# A nanobody against an IgE receptor-like protein

Our target is the low affinity immunoglobulin epsilon Fc receptor-like protein of Entelurus aequoreus, possibly a single domain of it: MFFSSLQANGKYIYQKGPETFKEAKDICINKFGANLVSIHNDLEHKEVLQVIRSNNGGAIVDTWIGLDDIIQEGSFVWSAGTPYVPSAFSSFAVKGNIKSKDYVYIGTGGMGCASKGSVQRPFVCA

Our starting binder is a nanobody of 122 residues: QVQLVESGGGVVQAGGSLRLSCAASGSTSSFYVLAWYRQAPGNVRRLVAAINVARNSINYEDSVRGRFTISRDNAENTVSLQMNSLKPEDTAIYYCNVFYRSSSTGWWIDSWGQGTQVTVSS

A model of the two together, with the target as the first chain:
């Protein structure tokens, strides 16, 4: 079942999907001329959470973002090519077991959660 | 609010052609992206082709490049997919998709059709 989605202010493109990480990234690039969203500070984190909530009745639903450690395990890099810097945030962190190369989704509490890329989720492009 | 109706699906032999059409009602000149997706049995849906109006670009999934052509008709407010040299692997439900800005709310909206079946027999 496919539904229309609402997307605030035009900075962020929410896509209900669901899609694997790779297909979500491909859609951001090829359909929208964007990439999976990069988040560099608390303001951007709140903006992304607002987009997710606005499209899900106020709830945070597990949502792919542009963060992974595929090149080097434990070293997360945003789709913009910038490193993940935990100290740039007061309210965002990557949680979960980081024993293998993983992809990151926004999950419980608005936190980053490590996951295998084959799981199908909604996603945000920017 | 835009509603989409697909047509043109059916059963065709391998090597044949079909033309899918998608009529958009509730007319808007603010379409940002017009696209076709497909979903094969047991798989997630995948982007097949997209016209990005804002970037003046057209993109295709690699497996259909050179065989499929996406086009739009502004006067009829339709988007079409010409599918040539069809293969059994092209068998899927094909969905029309538009991404546009609502003039009444200012929000971006992602609207979908109900789908049309394409079956390619060998």
């Amino acid at each position: 079942m496919f539904f229309s989605s609402l997307q605030a202010n035009g900075k962020y493109i929410y896509q209900k999907g669901p899609e694997t990480f790779k297909e979500a990234k491909d859609i951001c690039i090829n359909k929208f001329g964007a990439n999976l969203v990069s988040i560099h500070n608390d303001l951007e984190h709140k903006e992304v959470l607002q987009v997710i909530r606005s499209n899900n009745g106020g709830a945070i639903v597990d949502t792919w973002i542009g963060l992974d450690d595929i090149i080097q395990e434990g070293s997360f890099v945003w789709s913009a090519g910038t490193p993940y810097v935990p100290s740039a945030f007061s309210s965002f962190a990557v949680k979960g077991n980081i024993k293998s190369k993983d992809y990151v989704y926004i999950g419980t509490g608005g936190m980053g959660c490590a996951s295998k890329g084959s799981v199908q989720r909604p996603f945000v492009c920017a | 609010q835009v509603q989409l109706v697909e047509s043109g699906g059916g059963v065709v032999q391998a090597g044949g052609s079909l033309r899918l059409s998608c009529a958009a009602s509730g007319s808007t000149s603010s379409f940002y992206v017009l696209a076709w997706y497909r979903q094969a049995p047991g798989n997630v849906r995948r982007l097949v082709a997209a016209i990005n109006v804002a970037r003046n670009s057209i993109n295709y999934e690699d497996s259909v490049r050179g065989r499929f052509t996406i086009s739009r008709d502004n006067a009829e407010n339709t988007v079409s997919l010409q599918m040539n040299s069809l293969k059994p692997e092209d068998t899927a439900i094909y969905y029309c998709n538009v991404f546009y800005r609502s003039s009444s709310t200012g929000w971006w909206i992602d609207s979908w059709g109900q789908g049309t079946q394409v079956t390619v027999s060998s």

The site includes a target helix carrying E23, I27, N30, K31 and F32, followed by G33 in a loop. Nearby lie strand residues I13 and Q15 and an N-terminal stretch containing S4, Q7 and A8. The nanobody meets the K31 helix with its framework and all its CDRs, and CDR3 also reaches the strand and the N-terminal stretch.

Every structure and binding effect here is computed, and nothing is measured. Numbering runs sequentially along each chain, without an antibody scheme. We compare each mutant with the parent sequence, meaning the best design so far.

## CDR3 and its surroundings

We begin with Y32W, N97Y and F99L. Binder Y32, in CDR1, has no lasting contact. In CDR3, N97 hydrogen-bonds to target K31, and F99 rests against target I13 and F32. This mutant is predicted to engage the target far less strongly than the parent sequence. It has no reliable bound arrangement, and we cannot divide the blame among the mutations.

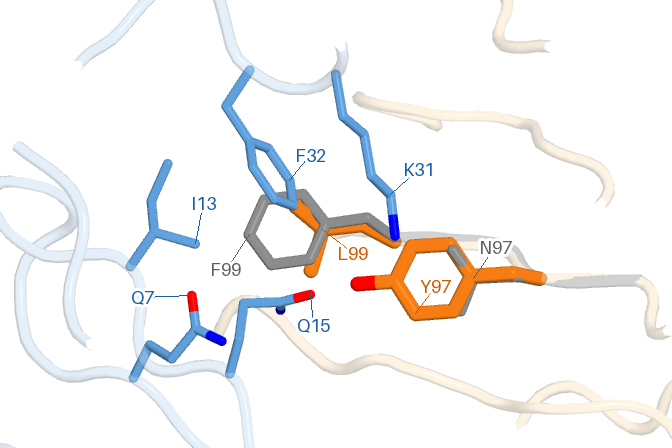
F99L and N97Y are overlaid on the earlier pose, with old side chains gray, new ones orange, and target Q7, I13, Q15, K31 and F32 blue. These views use one predicted model apiece and draw its polar contacts as dashes; the text counts only contacts that most of the models share.

Next, R101Q removes a positive charge from a CDR3 position that makes no steady contact. The computed outcome is a more stable complex, so R101Q joins the parent sequence. The glutamine finds no regular partner either, which leaves the gain unexplained by contacts.

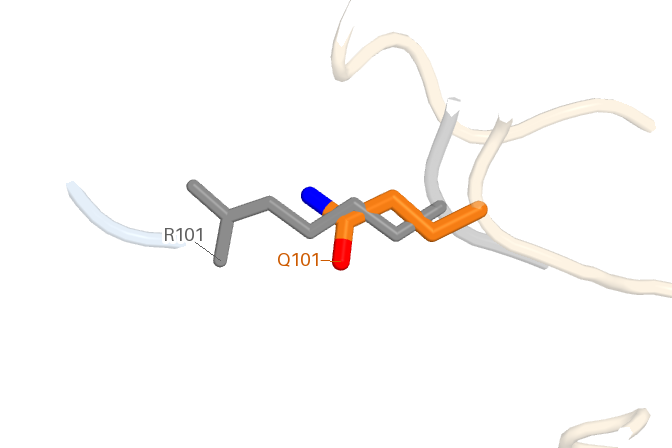
R101Q is shown with no target residue near enough to draw.

Further along CDR3, I109 leans on target F3. When I109R is introduced, predicted binding weakens, and we keep isoleucine. The arginine only grazes target S5, so the likely cost is trading a hydrophobic contact for a charge with no partner.

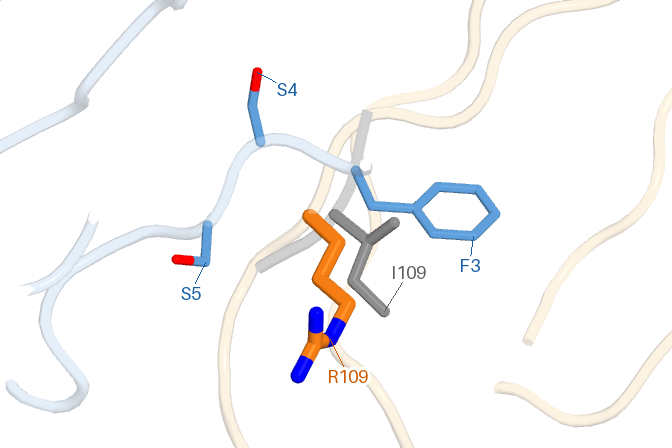
I109R appears beside target F3, S4 and S5.

## Around target K31

Binder N52, in CDR2, hydrogen-bonds to the backbone of target K31. When N52I is applied, the hold on the target is expected to weaken sharply. No dependable pose emerges. Isoleucine's side chain cannot donate a hydrogen bond, which may be what this backbone needs.

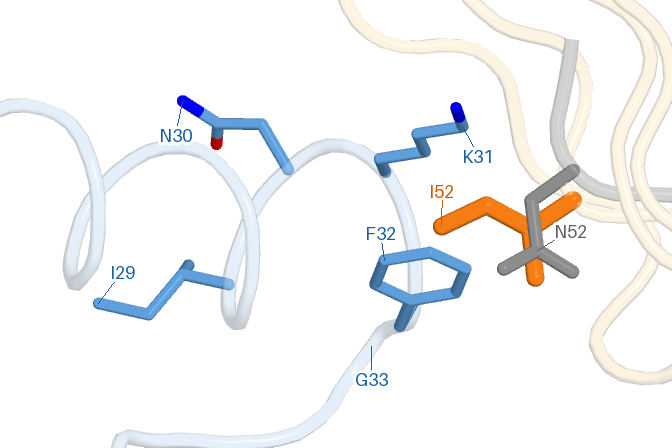
N52I is shown with target I29 through G33.

Now consider D110S in CDR3. The aspartate lies against target S4, hydrogen-bonds to S4 and Q15, and forms a salt bridge with K31. The modelled effect on binding is strongly negative, and the nanobody's placement becomes uncertain. Serine, short and neutral, probably cannot tie these parts of the target together.

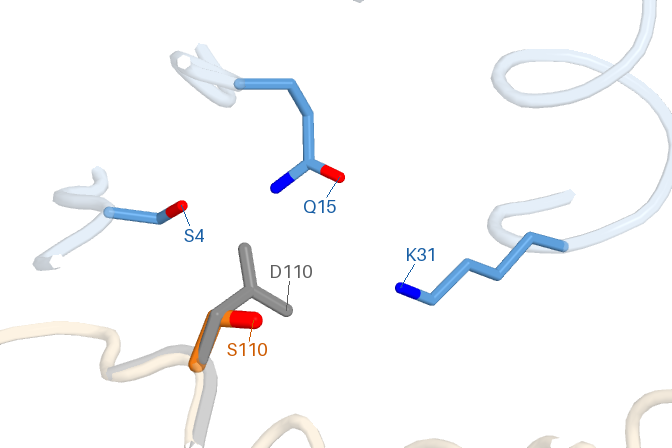
D110S is overlaid on the earlier pose with target S4, Q15 and K31.

N97E puts an acid in place of the amide that hydrogen-bonds to target K31. This mutant probably binds much worse, according to the prediction, and gives no trustworthy pose. Glutamate could in principle pair with lysine, but its extra length may not fit among the binder residues gathered there.

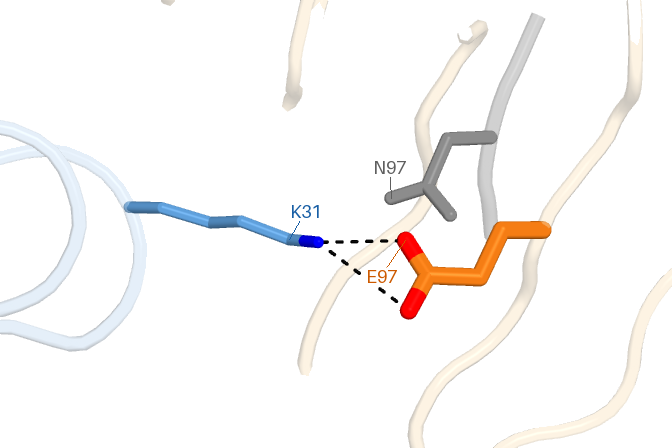
N97E appears with target K31.

V33I adds one carbon to a CDR1 side chain nestled against target K31 and F32. The mutant is predicted to engage the target far less strongly than the parent sequence. We get no reliable new contacts, but such sensitivity suggests that valine already fills the available space.

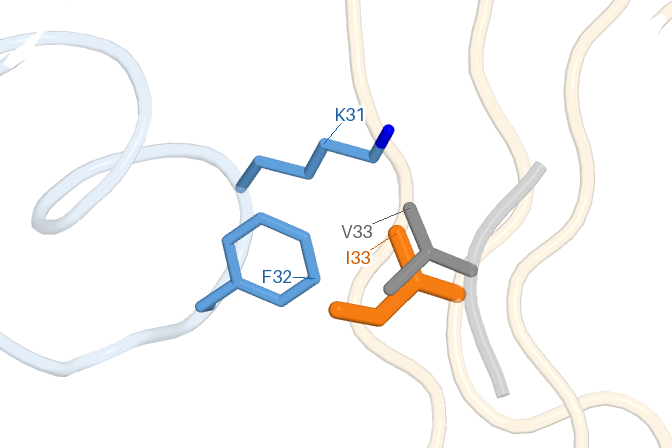
V33I is drawn next to target K31 and F32.

## The helix end and the neighboring strand

Take Y32F, R55K and N59G together. Binder Y32 now brushes target F32. In CDR2, R55 and N59 lie against target G33 and N30 respectively, each hydrogen-bonding to its partner's backbone. The computed outcome is a less stable complex. The new phenylalanine still just brushes target F32, K55 bonds to the backbone of target F32 and G33, and G59 scarcely reaches N30. Losing the N59 hydrogen bond is a plausible cause, though it is not tested alone.

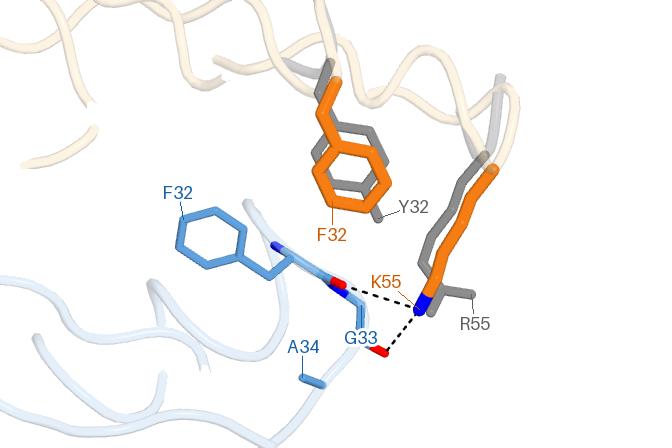
R55K and Y32F are shown with target F32, G33 and A34.

Back in CDR3, F99 sits against target I13 and F32. When F99H is introduced, predicted binding is greatly weakened, with no convincing pose. Histidine's smaller, more polar ring seems a poor match for this hydrophobic patch.

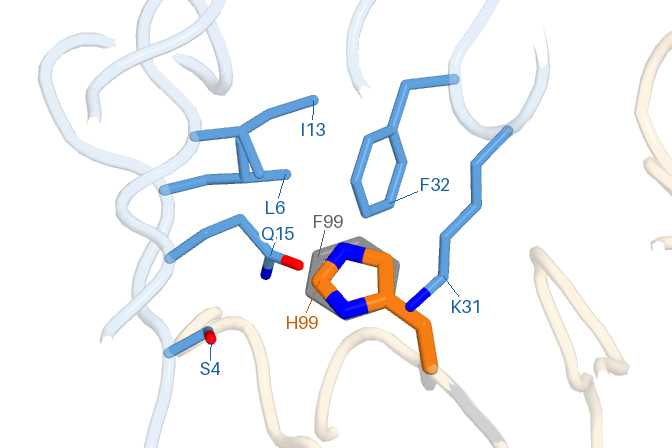
F99H is overlaid on the earlier pose among target residues including I13, Q15 and F32.

The next mutant combines Y32E, S57T and F99Y. Binder Y32 lightly touches target F32, S57 in CDR2 has no steady partner, and F99 covers target I13 and F32. With these mutations, the modelled association should strengthen, and all three enter the parent sequence. E32 and T57 make no lasting contact, Y99 preserves the packing, and framework L47 gains a contact with target I27. Tyrosine's six-membered ring apparently suits the patch, but no single mutation can claim the gain.

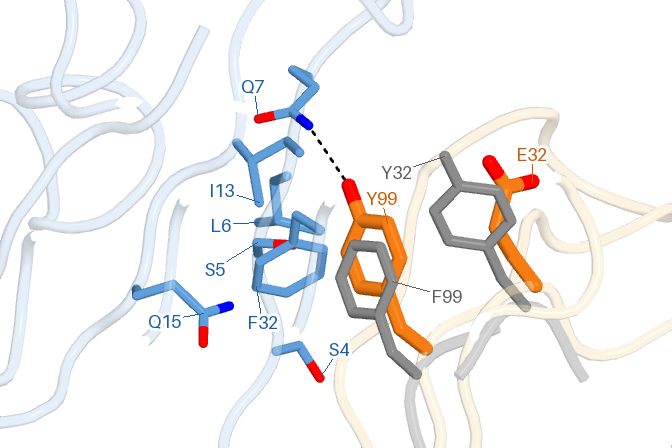
F99Y and Y32E appear with target residues including Q7, I13, Q15 and F32.

Y99R exchanges that ring, lying on target I13 and F32, for a flexible, charged side chain. The predicted effect on binding is strongly negative. No clear pose remains, plausibly because a hydrophobic surface offers the charge little compensation for losing water.

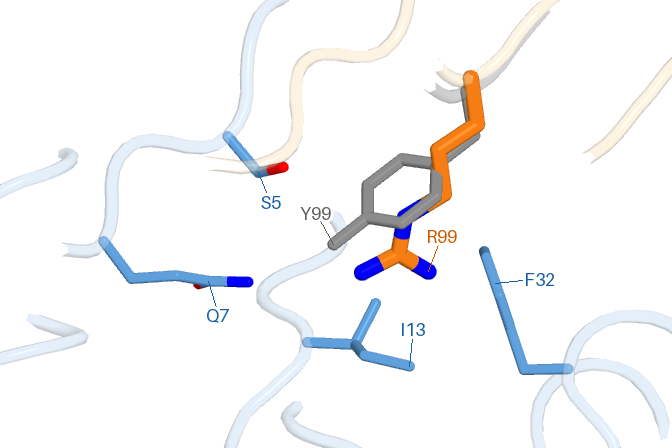
Y99R is overlaid on the earlier pose with target S5, Q7, I13 and F32.

Now we have N52Y, N97W and S111M. Both asparagines hydrogen-bond to target K31, while S111 in CDR3 currently has no stable contact. By the computation, this mutant probably binds far worse, and its placement is unresolved. Bulky rings may disrupt the polar contacts around K31, although the mutations cannot be judged separately here.

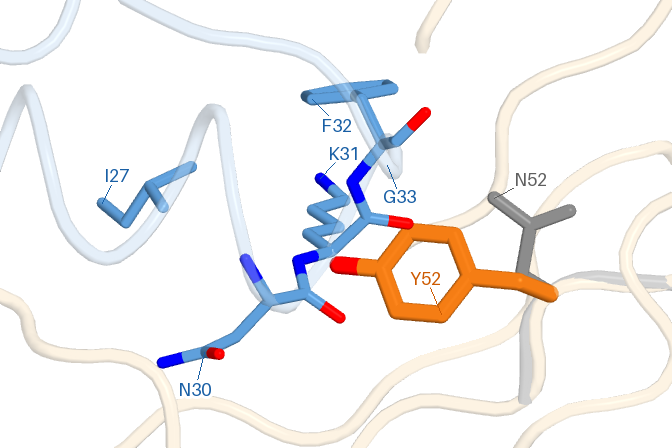
N52Y is overlaid on the earlier pose with target I27 and N30 through G33.

Y99L offers target I13 and F32 an aliphatic side chain in place of tyrosine. The mutant is expected to engage the target much less strongly than the parent sequence, and it yields no credible pose. Taken with histidine and arginine, this suggests that the patch needs a broad, flat ring as well as hydrophobicity.

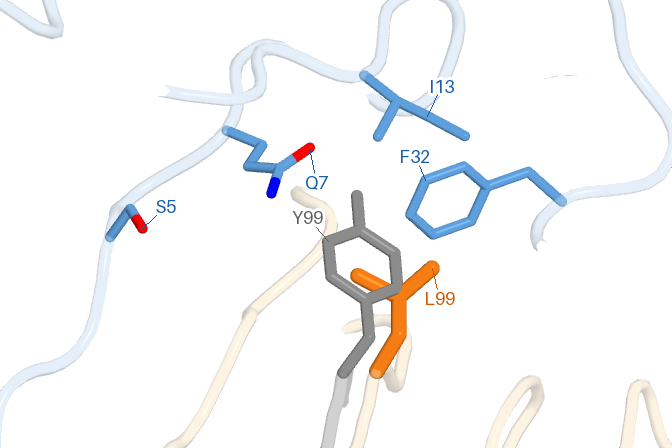
Y99L is shown beside target S5, Q7, I13 and F32.

## CDR1 and CDR2

T28I in CDR1 and V53I in CDR2 alter residues with no persistent target contact. The computed outcome is a complex of about the same stability, so the parent sequence stays. Neither isoleucine picks up a partner, which may be why little changes.

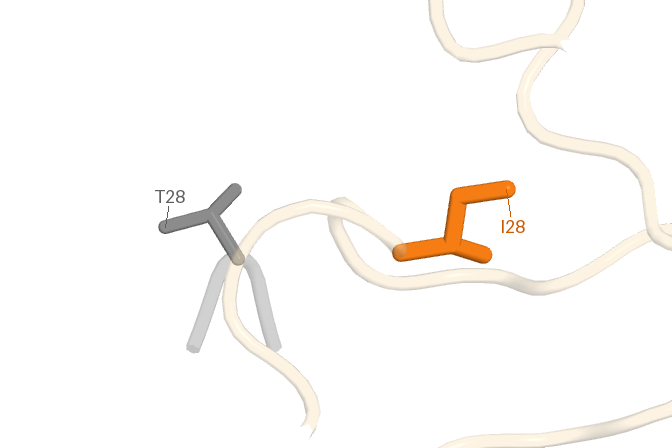
T28I is shown with the old binder laid onto the new pose and no target residue close enough to draw.

Another pairing is V53I with F31I, at a CDR1 position that also lacks steady contact. When these are introduced, predicted binding improves, and we carry both forward. Neither new side chain settles on the target. In CDR3, however, W108 gives up packing against target Q7 and gains hydrogen bonds to the backbone of Q7 and A8, so the benefit may be indirect. The previous mutant points toward F31I as the cause, but F31I is never tested alone.

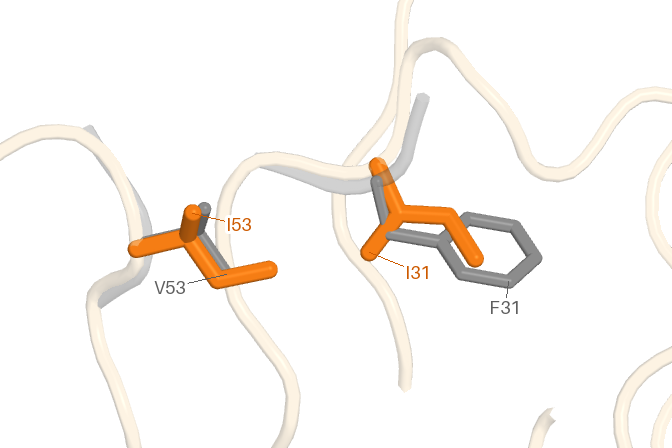
F31I and V53I appear with no target residue within drawing range.

N52D puts an acid of similar shape in place of the amide bonded to the backbone of target K31. When it is applied, the modelled interaction should weaken greatly. D52 only skims target K31 and F32. Binder V33 also loses its packing against F32, and R55 its bond to the backbone of target G33. Like isoleucine, charged aspartate has no side-chain donor, and it may also repel backbone carbonyls at the helix end.

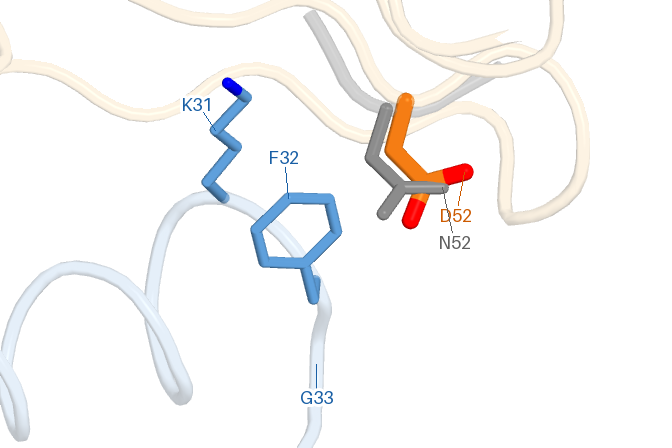
N52D is drawn with target K31, F32 and G33.

## The whole interface

The best design carries F31I, Y32E, V53I, S57T, F99Y and R101Q. Its modelled interface is well defined, and it is predicted to bind far better than the start.

Here is its sequence: QVQLVESGGGVVQAGGSLRLSCAASGSTSSIEVLAWYRQAPGNVRRLVAAINIARNTINYEDSVRGRFTISRDNAENTVSLQMNSLKPEDTAIYYCNVYYQSSSTGWWIDSWGQGTQVTVSS

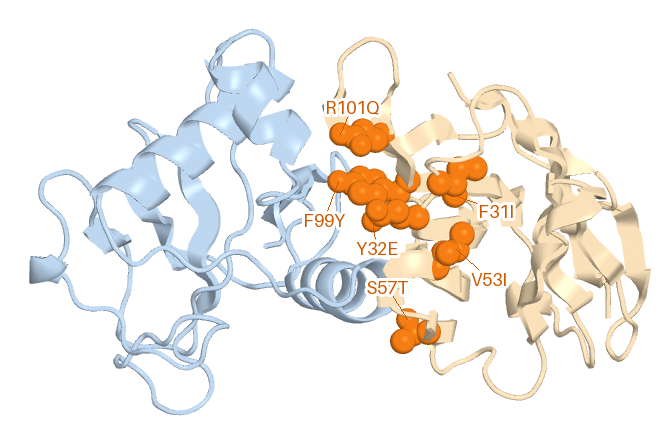
The final complex shows the target in pale blue and the binder in pale orange, with side chains that differ from the start as orange spheres.

So what does this target want? The predictions favor a close fit around target K31: a compact valine at binder position 33, asparagines for hydrogen bonding at 52 and 97, and an aspartate at 110 that links K31 with Q15. Against target I13 and F32, they favor phenylalanine or tyrosine at binder position 99. They also support a hydrophobic I109 and, less directly, N59. Binder Y37, R46, L47, W107 and W108 contribute contacts too, but no mutant tests them.

The predictions argue against extra bulk around target K31, acids in place of binder N52 or N97, serine at 110, and leucine, histidine or arginine at 99. The designs they favor keep the chemistry of the central contacts and vary mainly at positions with little or no direct contact with the target.